Target, a bacterial HTH hxlR-type domain-containing protein: MQRHPADSCGFGTALNAIGGKWKTAILWEINEQPRRFGELRRGIAGISEKVLNAQLTEMVADGLILRTEHHGSAVKHVEYVVTPWGRSLNEAVGVMSRWGKAQEHRMLALGEIGQGDDLSRRLAGPAHSAAAG

Starting design, an 88-residue minibinder: MRIRRYRFIVFFEPRGIRVENVDGEDFTRVEVDEDGNAVVYEDDDGLQIYFIRYGDDLYVGVLNRPFSVKAEFDPDKKAWDVYIEVED

The predicted pose of the binder on its target:
Amino acid sequence: MQRHPADSCGFGTALNAIGGKWKTAILWEINEQPRRFGELRRGIAGISEKVLNAQLTEMVADGLILRTEHHGSAVKHVEYVVTPWGRSLNEAVGVMSRWGKAQEHRMLALGEIGQGDDLSRRLAGPAHSAAAG
Amino acid sequence: MRIRRYRFIVFFEPRGIRVENVDGEDFTRVEVDEDGNAVVYEDDDGLQIYFIRYGDDLYVGVLNRPFSVKAEFDPDKKAWDVYIEVED
Repeated sequence: MQRHPADSCGFGTALNAIGGKWKTAILWEINEQPRRFGELRRGIAGISEKVLNAQLTEMVADGLILRTEHHGSAVKHVEYVVTPWGRSLNEAVGVMSRWGKAQEHRMLALGEIGQGDDLSRRLAGPAHSAAAG
Repeated sequence: MRIRRYRFIVFFEPRGIRVENVDGEDFTRVEVDEDGNAVVYEDDDGLQIYFIRYGDDLYVGVLNRPFSVKAEFDPDKKAWDVYIEVED
């Protein structure tokens, strides 16, 4: 298979690892704490069991999460846990998420500017002064 | 298909864990994460065994291999005695 030169950079590899509709949400949930399959299905709106299972299988194969046995209570059960490698990816995703939220706010401000020809100066004040963390 | 068997002792310290591989010789690399709560054993075949602490609980997993775990906690030593079988 031929790959374009852009696929050789690390950003493309990262996008492949978190690509699609669901993987960042799954990674976020599991990074917060270990999760059972049912907890993930209920916690991620709109995901079917079949899709969730496929996503988890891919993420396990990528070494981002593990299917583990929990030991510490009287009840043994299976949970998904983020690996150290998956945690590092979640940190990068967090940076991207904060940037994305800022962009959403920026695009709303640009939309207001673009609604009228004389609006370019109306936002000279701190129209986008609130920083999202 | 073969079954490989391992035994580990996982000590819960005030912060993090310390893991001892009882048989001592099957792994080429051992990594500990930054906060000491995750320890990973890796061999030349790409087998990876994970020990991860969350609070007072231990999570045990094997990357991309069928496995089973039996673990017993010794409160006097604050340690888990962990037996793992891995299908190869």

The site centred on the target's strand from Leu66 to His71. The binder's sixth strand lay alongside it, with backbone hydrogen bonds from binder Leu58 to target His71 and from binder Val60 to target Glu69. Binder side chains also reached target Glu79 and Val81 on another strand, and Pro34, Gly72 and Pro84 nearby. Every structure and binding effect described here was predicted by computation, and none was measured. Each candidate was made from, and compared with, the best design up to that point, called the reference.

The first candidate carried I52W+L58S+V69R, and its predicted binding was far worse than that of the starting design. No reliable bound structure emerged. In the reference, binder Ile52 had rested against target Val81, Leu58 had paired with the target strand, and Val69 had touched target Glu69 and His71. Two side chains grew much larger and a hydrophobic strand residue became small and polar, so either crowding or a weakened strand could have been responsible.

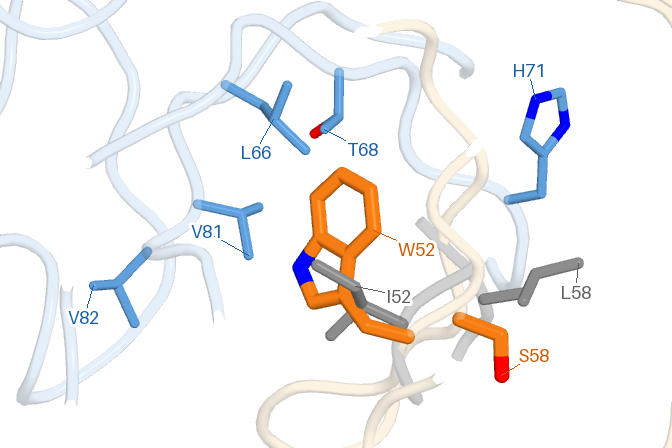
I52W and L58S, laid onto the earlier design's pose near target Leu66, Thr68, His71 and Val81, with old side chains gray, new ones orange and target residues blue. Throughout, dashed lines are the polar contacts of just the one model drawn; the text counts only contacts that most of the models share.

The single substitution V69S was, in summary, a predicted improvement. Valine on the binder's seventh strand had offered only nonpolar contact to target Glu69 and His71. Serine hydrogen-bonded to both and also formed backbone hydrogen bonds with target Glu69 and Lys76. Binder Phe67 came against Glu69, while contacts with target Pro84 and Gly63 fell away. A small hydroxyl group apparently suited this polar patch better than a branched hydrocarbon. The candidate became the reference.

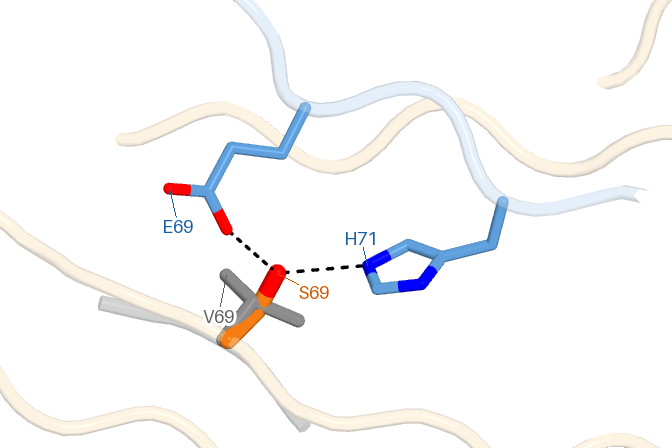
V69S beside target Glu69 and His71.

In terms of predicted binding, D57Q+L63I was a large step backward. Binder Gln57 kept the aspartate's hydrogen bond to target His70 but no longer touched Gly72. Ile63, in a binder loop, met target Leu66 as leucine had. The contacts changed too little to explain so large a loss, although the longer, uncharged glutamine may have fitted less well at the end of the target strand.

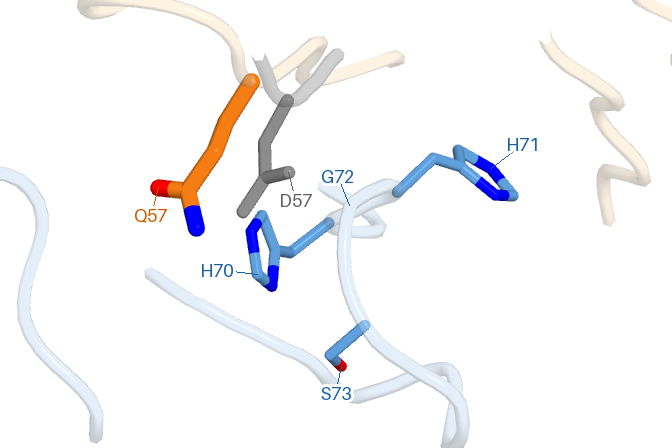
D57Q near target His70, His71, Gly72 and Ser73.

With Y54M+Y59H, modelled binding was on par with that of the reference, which was retained. Binder Met54 preserved the contact with target Pro34 and added Val81. His59 covered most of the tyrosine's footprint, but lost Val81 and hydrogen-bonded to target Thr68 in place of Glu79. Neither tyrosine seemed essential, though the two changes could have offset each other.

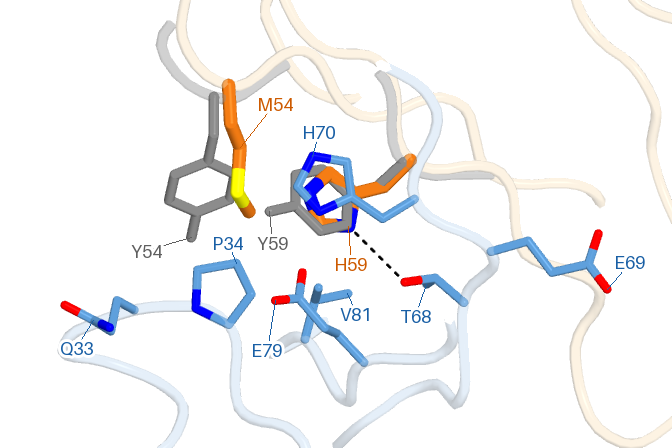
Y59H and Y54M among target Pro34, Thr68, His70, Glu79 and Val81.

The pair V60T+S69N amounted to a major predicted setback. Binder Thr60 maintained the strand pairing and even added a hydrogen bond to target His71. Asn69, however, kept only the backbone bond to target Lys76, giving up serine's bonds to Glu69 and His71. Binder Phe67 also left Glu69, and Asp57 left target Gly72. Disruption around position 69 was a plausible cause, but the threonine could not be cleared.

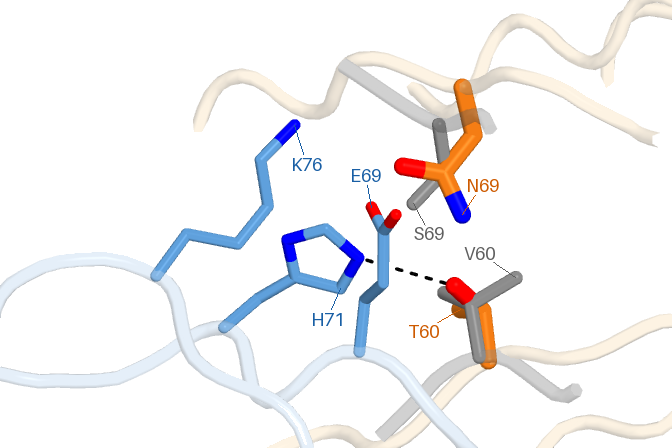
S69N and V60T near target Glu69, His71 and Lys76.

Y54R+N64A+K70E was computed to improve on the reference. Binder Lys70 had only grazed target His71, whereas Glu70 formed a salt bridge with target Lys76, replacing a like charge with a complementary one. In the binder loop, Ala64 settled against target Ala61, which asparagine had scarcely reached. Arg54 met target Pro34 as tyrosine had. The gain came despite lost contacts with target Thr83 and Val81, and between binder Tyr59 and Pro34. The salt bridge was an attractive explanation, but it was not tested alone. All three substitutions were carried forward.

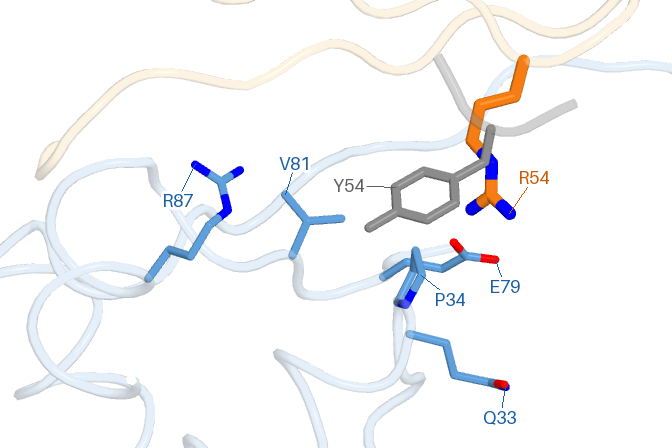
Y54R near target Gln33, Pro34, Glu79, Val81 and Arg87.

After R54P+A71G, expected binding fell far below that of the reference, and the binder could not be placed on the target with any certainty. Binder Arg54 had touched target Pro34, and Ala71 had touched target His71. Both positions lay in strands, where proline removes a backbone hydrogen-bond donor and glycine adds flexibility. Damage to the binder's own sheet was therefore a reasonable inference.

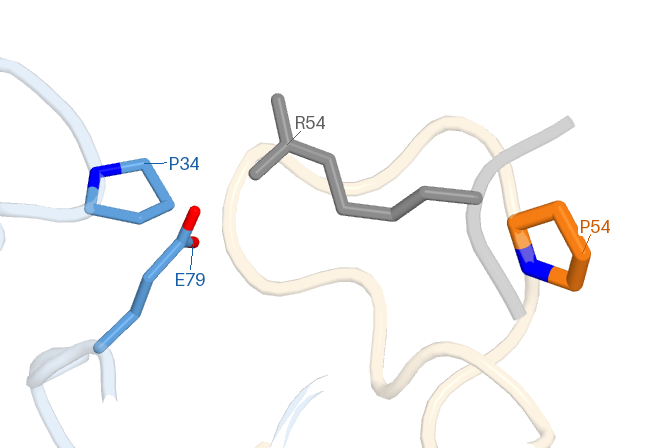
R54P, laid onto the earlier design's pose near target Pro34 and Glu79.

The overall prediction for D57S+A64I+S69N was a severe setback. Binder Ser57 still hydrogen-bonded to target His70, and the bulkier Ile64 touched target Gly63 instead of Ala61. This time Asn69 bonded to target Glu69 and His71 but lacked serine's backbone bonds. New contacts with target Val81 and Pro84 did not compensate. Both asparagine candidates had lost the backbone bond from position 69 to Glu69, along with the Phe67 contact, suggesting that the larger side chain disturbed the seating of this strand.

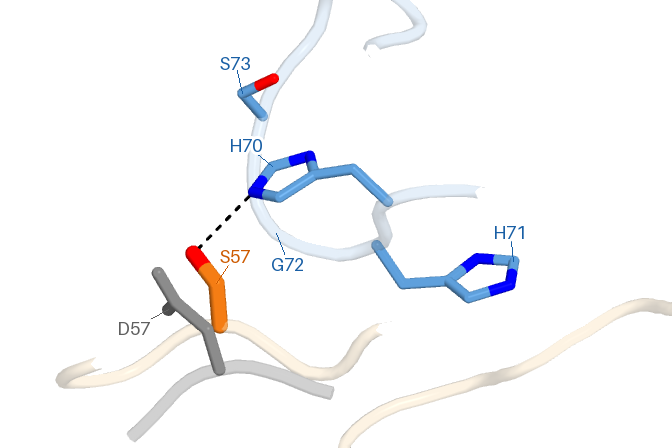
D57S near target His70, His71, Gly72 and Ser73.

In modelled binding, R54Y+W80F was a step backward. The restored binder Tyr54 touched target Pro34 just as arginine had. On the eighth strand, Trp80 had spanned target His71 and Gly72, while the smaller Phe80 reached only His71. Binder Val60 gained contact with that histidine. This candidate by itself could not assign the loss to either substitution.

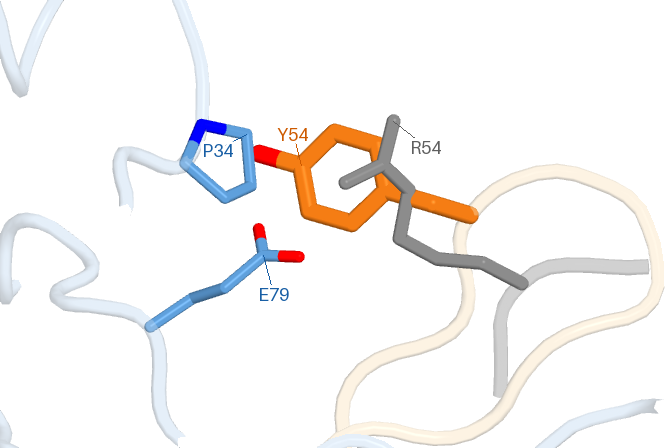
R54Y near target Pro34 and Glu79.

With W80F alone, predicted binding was also worse than that of the reference. Phenylalanine now only brushed target His71 and missed Gly72, and a new contact from binder Val60 to His71 again failed to make up the difference. The larger indole ring probably covered the end of the target strand better. This substitution was sufficient for a loss, so the preceding result said little about position 54.

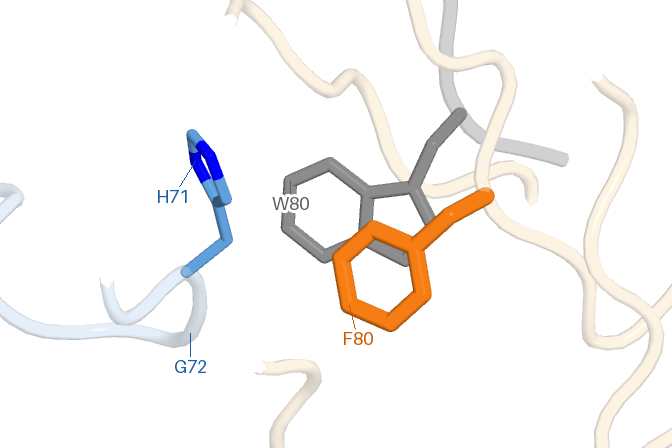
W80F beside target His71 and Gly72.

Taken together, Y59S+F67Y gave a predicted improvement. Binder Tyr59 had lain across target Thr68, His70 and Glu79, and serine exchanged that broad contact for a hydrogen bond to His70. Binder Arg54 now reached His70 as well, and Asp57 reached His71, perhaps because the smaller residue left room. At binder position 67, tyrosine kept the ring contact with target Glu69 and added hydrogen bonds to the backbone of Arg67 and Glu69. The pair entered the reference, with the credit undivided.

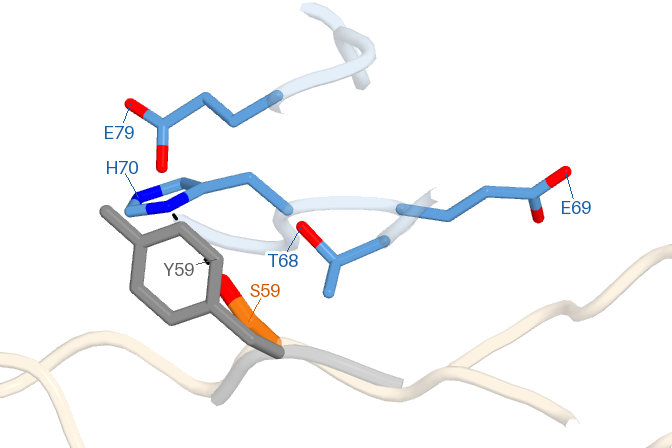
Y59S near target Thr68, Glu69, His70 and Glu79.

L63F was predicted to be a step down from this reference. Leucine in the binder loop had touched both target Gly63 and Leu66, while phenylalanine touched only Gly63. The rigid ring seemed less able to fit against Leu66. The earlier isoleucine had preserved that contact, but its effect could not be separated from that of D57Q.

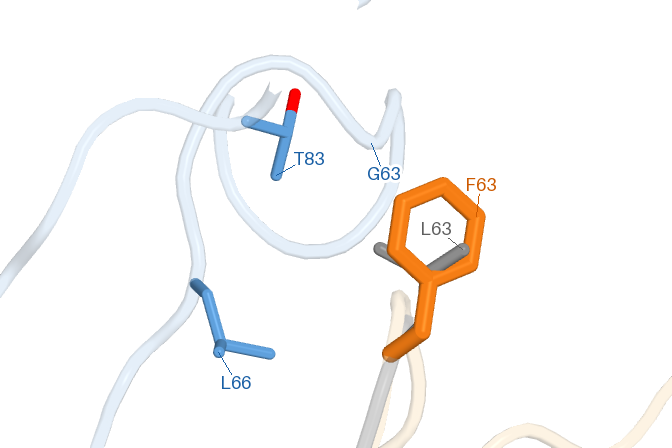
L63F near target Gly63, Leu66 and Thr83.

Computed binding after D23K+S59F+Y67F was level with that of the reference, which stayed in place. Binder position 23 had no lasting contact with the target in either form. Phe59 traded the hydrogen bond to target His70 for contact with Thr68, His70 and Glu79, while Arg54 withdrew from His70 and Asp57 from His71. Phe67 lay against target Arg67 and Glu69 without tyrosine's hydrogen bonds. This near reversal of Y59S+F67Y had no clear cost, which cautioned against attributing the earlier gain to those hydrogen bonds.

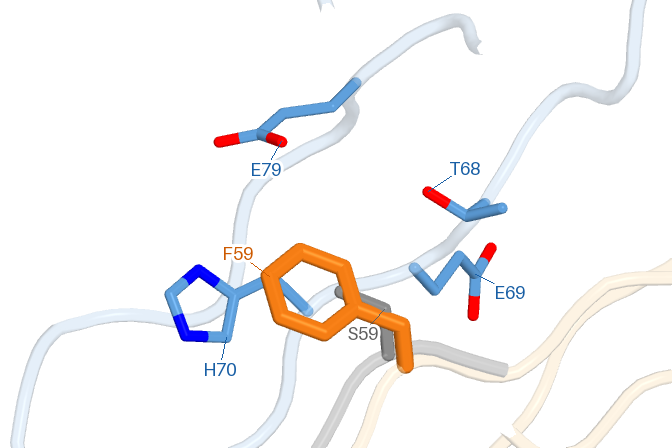
S59F near target Thr68, Glu69, His70 and Glu79.

E31D+V62A came out as a predicted setback. Binder residue 31 made no persistent target contact before or after. Val62 had lightly touched target Leu66 and Arg67, and alanine grazed only Leu66, while binder Trp80 gained contact with target Gly72. These small changes did not explain the result. Valine favors strands more than alanine does, so the cost may have arisen within the binder.

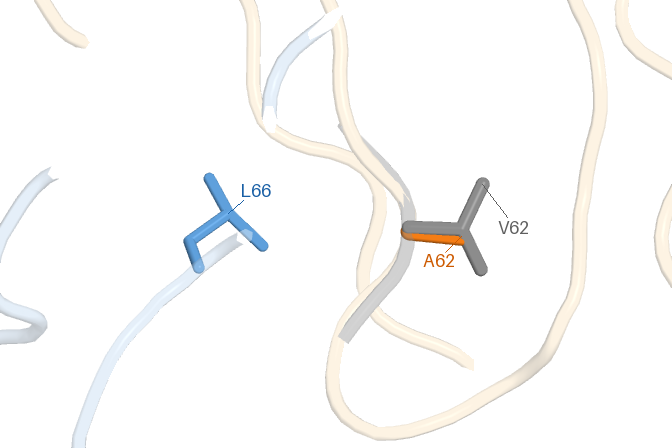
V62A beside target Leu66.

For predicted binding, E25D+Y67F was neither a gain nor a loss, and it was not adopted. Binder residue 25 lay in a loop with no stable target contact. Phe67 lost the hydrogen bonds to the target backbone but stayed against Glu69. With so conservative a companion substitution, this was the clearest sign that the hydroxyl group was dispensable.

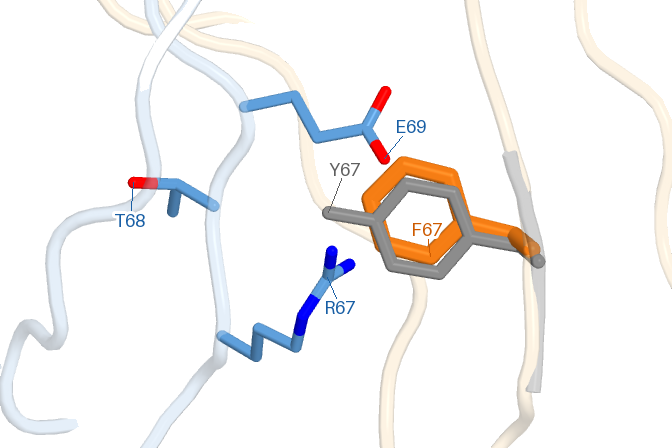
Y67F near target Arg67, Thr68 and Glu69.

R54H left expected binding comparable to that of the reference, which again stood. In this reference, binder Arg54 touched target His70 and formed a salt bridge with Glu79. Histidine kept only the His70 contact, and binder Trp80 picked up target Gly72. The salt bridge thus appeared to contribute little on balance, as is common for charge pairs exposed to water.

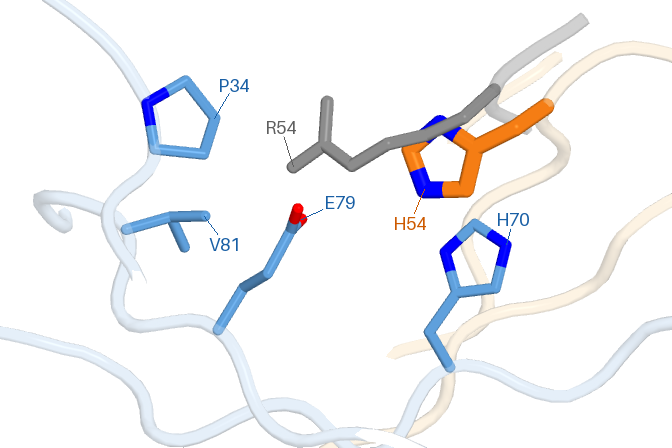
R54H near target Pro34, His70, Glu79 and Val81.

The modelled verdict on S59F+Y67F+S68K was a neutral change, and the reference was kept. Binder Phe59 once more lay across target Thr68, His70 and Glu79, as the Arg54 contact with His70 and the Asp57 contact with His71 disappeared. Phe67 retained target Glu69, and Trp80 gained Gly72. Lys68 approached Glu69 only marginally, like the serine before it, and formed no salt bridge. Position 59 apparently accepted either a small hydrogen-bonding residue or a broad ring.

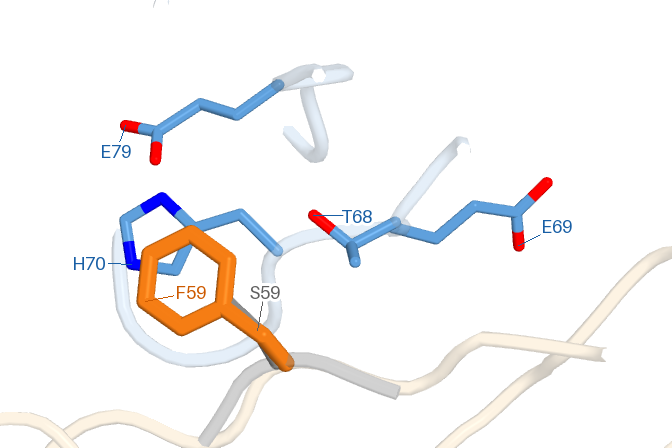
S59F near target Thr68, Glu69, His70 and Glu79.

D57S+A64N+Y67F was a step backward in predicted binding. Binder Ser57 kept the hydrogen bond to target His70 but lost the aspartate's contacts with His71 and Gly72. Asn64 only skimmed target Val60 and Ala61, where alanine had sat firmly against Ala61. Phe67 touched target Thr68 and Glu69 without hydrogen bonding. Since Y67F had been tolerated repeatedly, positions 57 and 64 were the likelier sources of the loss.

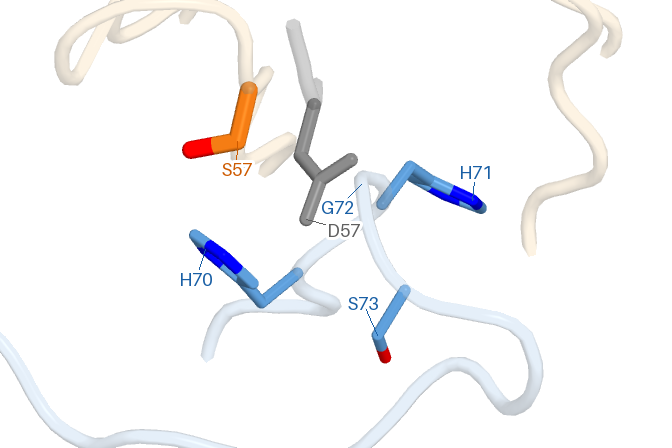
D57S near target His70, His71, Gly72 and Ser73.

The best design overall was the reference established by Y59S+F67Y. It carried Y54R+Y59S+N64A+F67Y+S69S's predecessor change V69S and K70E relative to the start, had a confidently modelled interface, and was predicted to bind far better than the starting design.

Final sequence: MRIRRYRFIVFFEPRGIRVENVDGEDFTRVEVDEDGNAVVYEDDDGLQIYFIRRGDDLSVGVLARPYSSEAEFDPDKKAWDVYIEVED

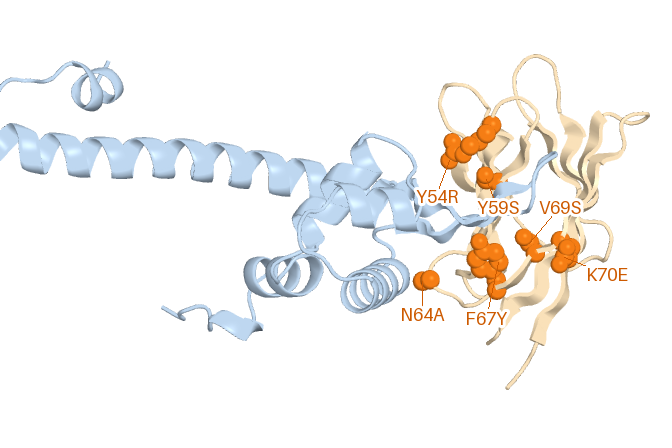
The whole final complex, with the target pale blue, the binder pale orange and the side chains that differ from the start shown as orange spheres.

For this target, the predictions favored a binder strand paired through positions 58 and 60 with target His71 and Glu69, supported by side chains matched to that polar edge. Single substitutions gave the firmest guidance: a small hydroxyl at binder position 69 for target Glu69 and His71, a large tryptophan at 80 against His71, and leucine rather than phenylalanine at 63 against target Leu66. Combined substitutions pointed less certainly to aspartate at 57 beside target His70, alanine at 64 against target Ala61, glutamate at 70 opposite target Lys76, and valine at 62. Binder positions 54 and 59 accepted varied side chains, and 67 accepted either tyrosine or phenylalanine. The predictions disfavored candidates with asparagine or arginine at 69, larger residues at 64, or proline and glycine introduced into the binder's strands.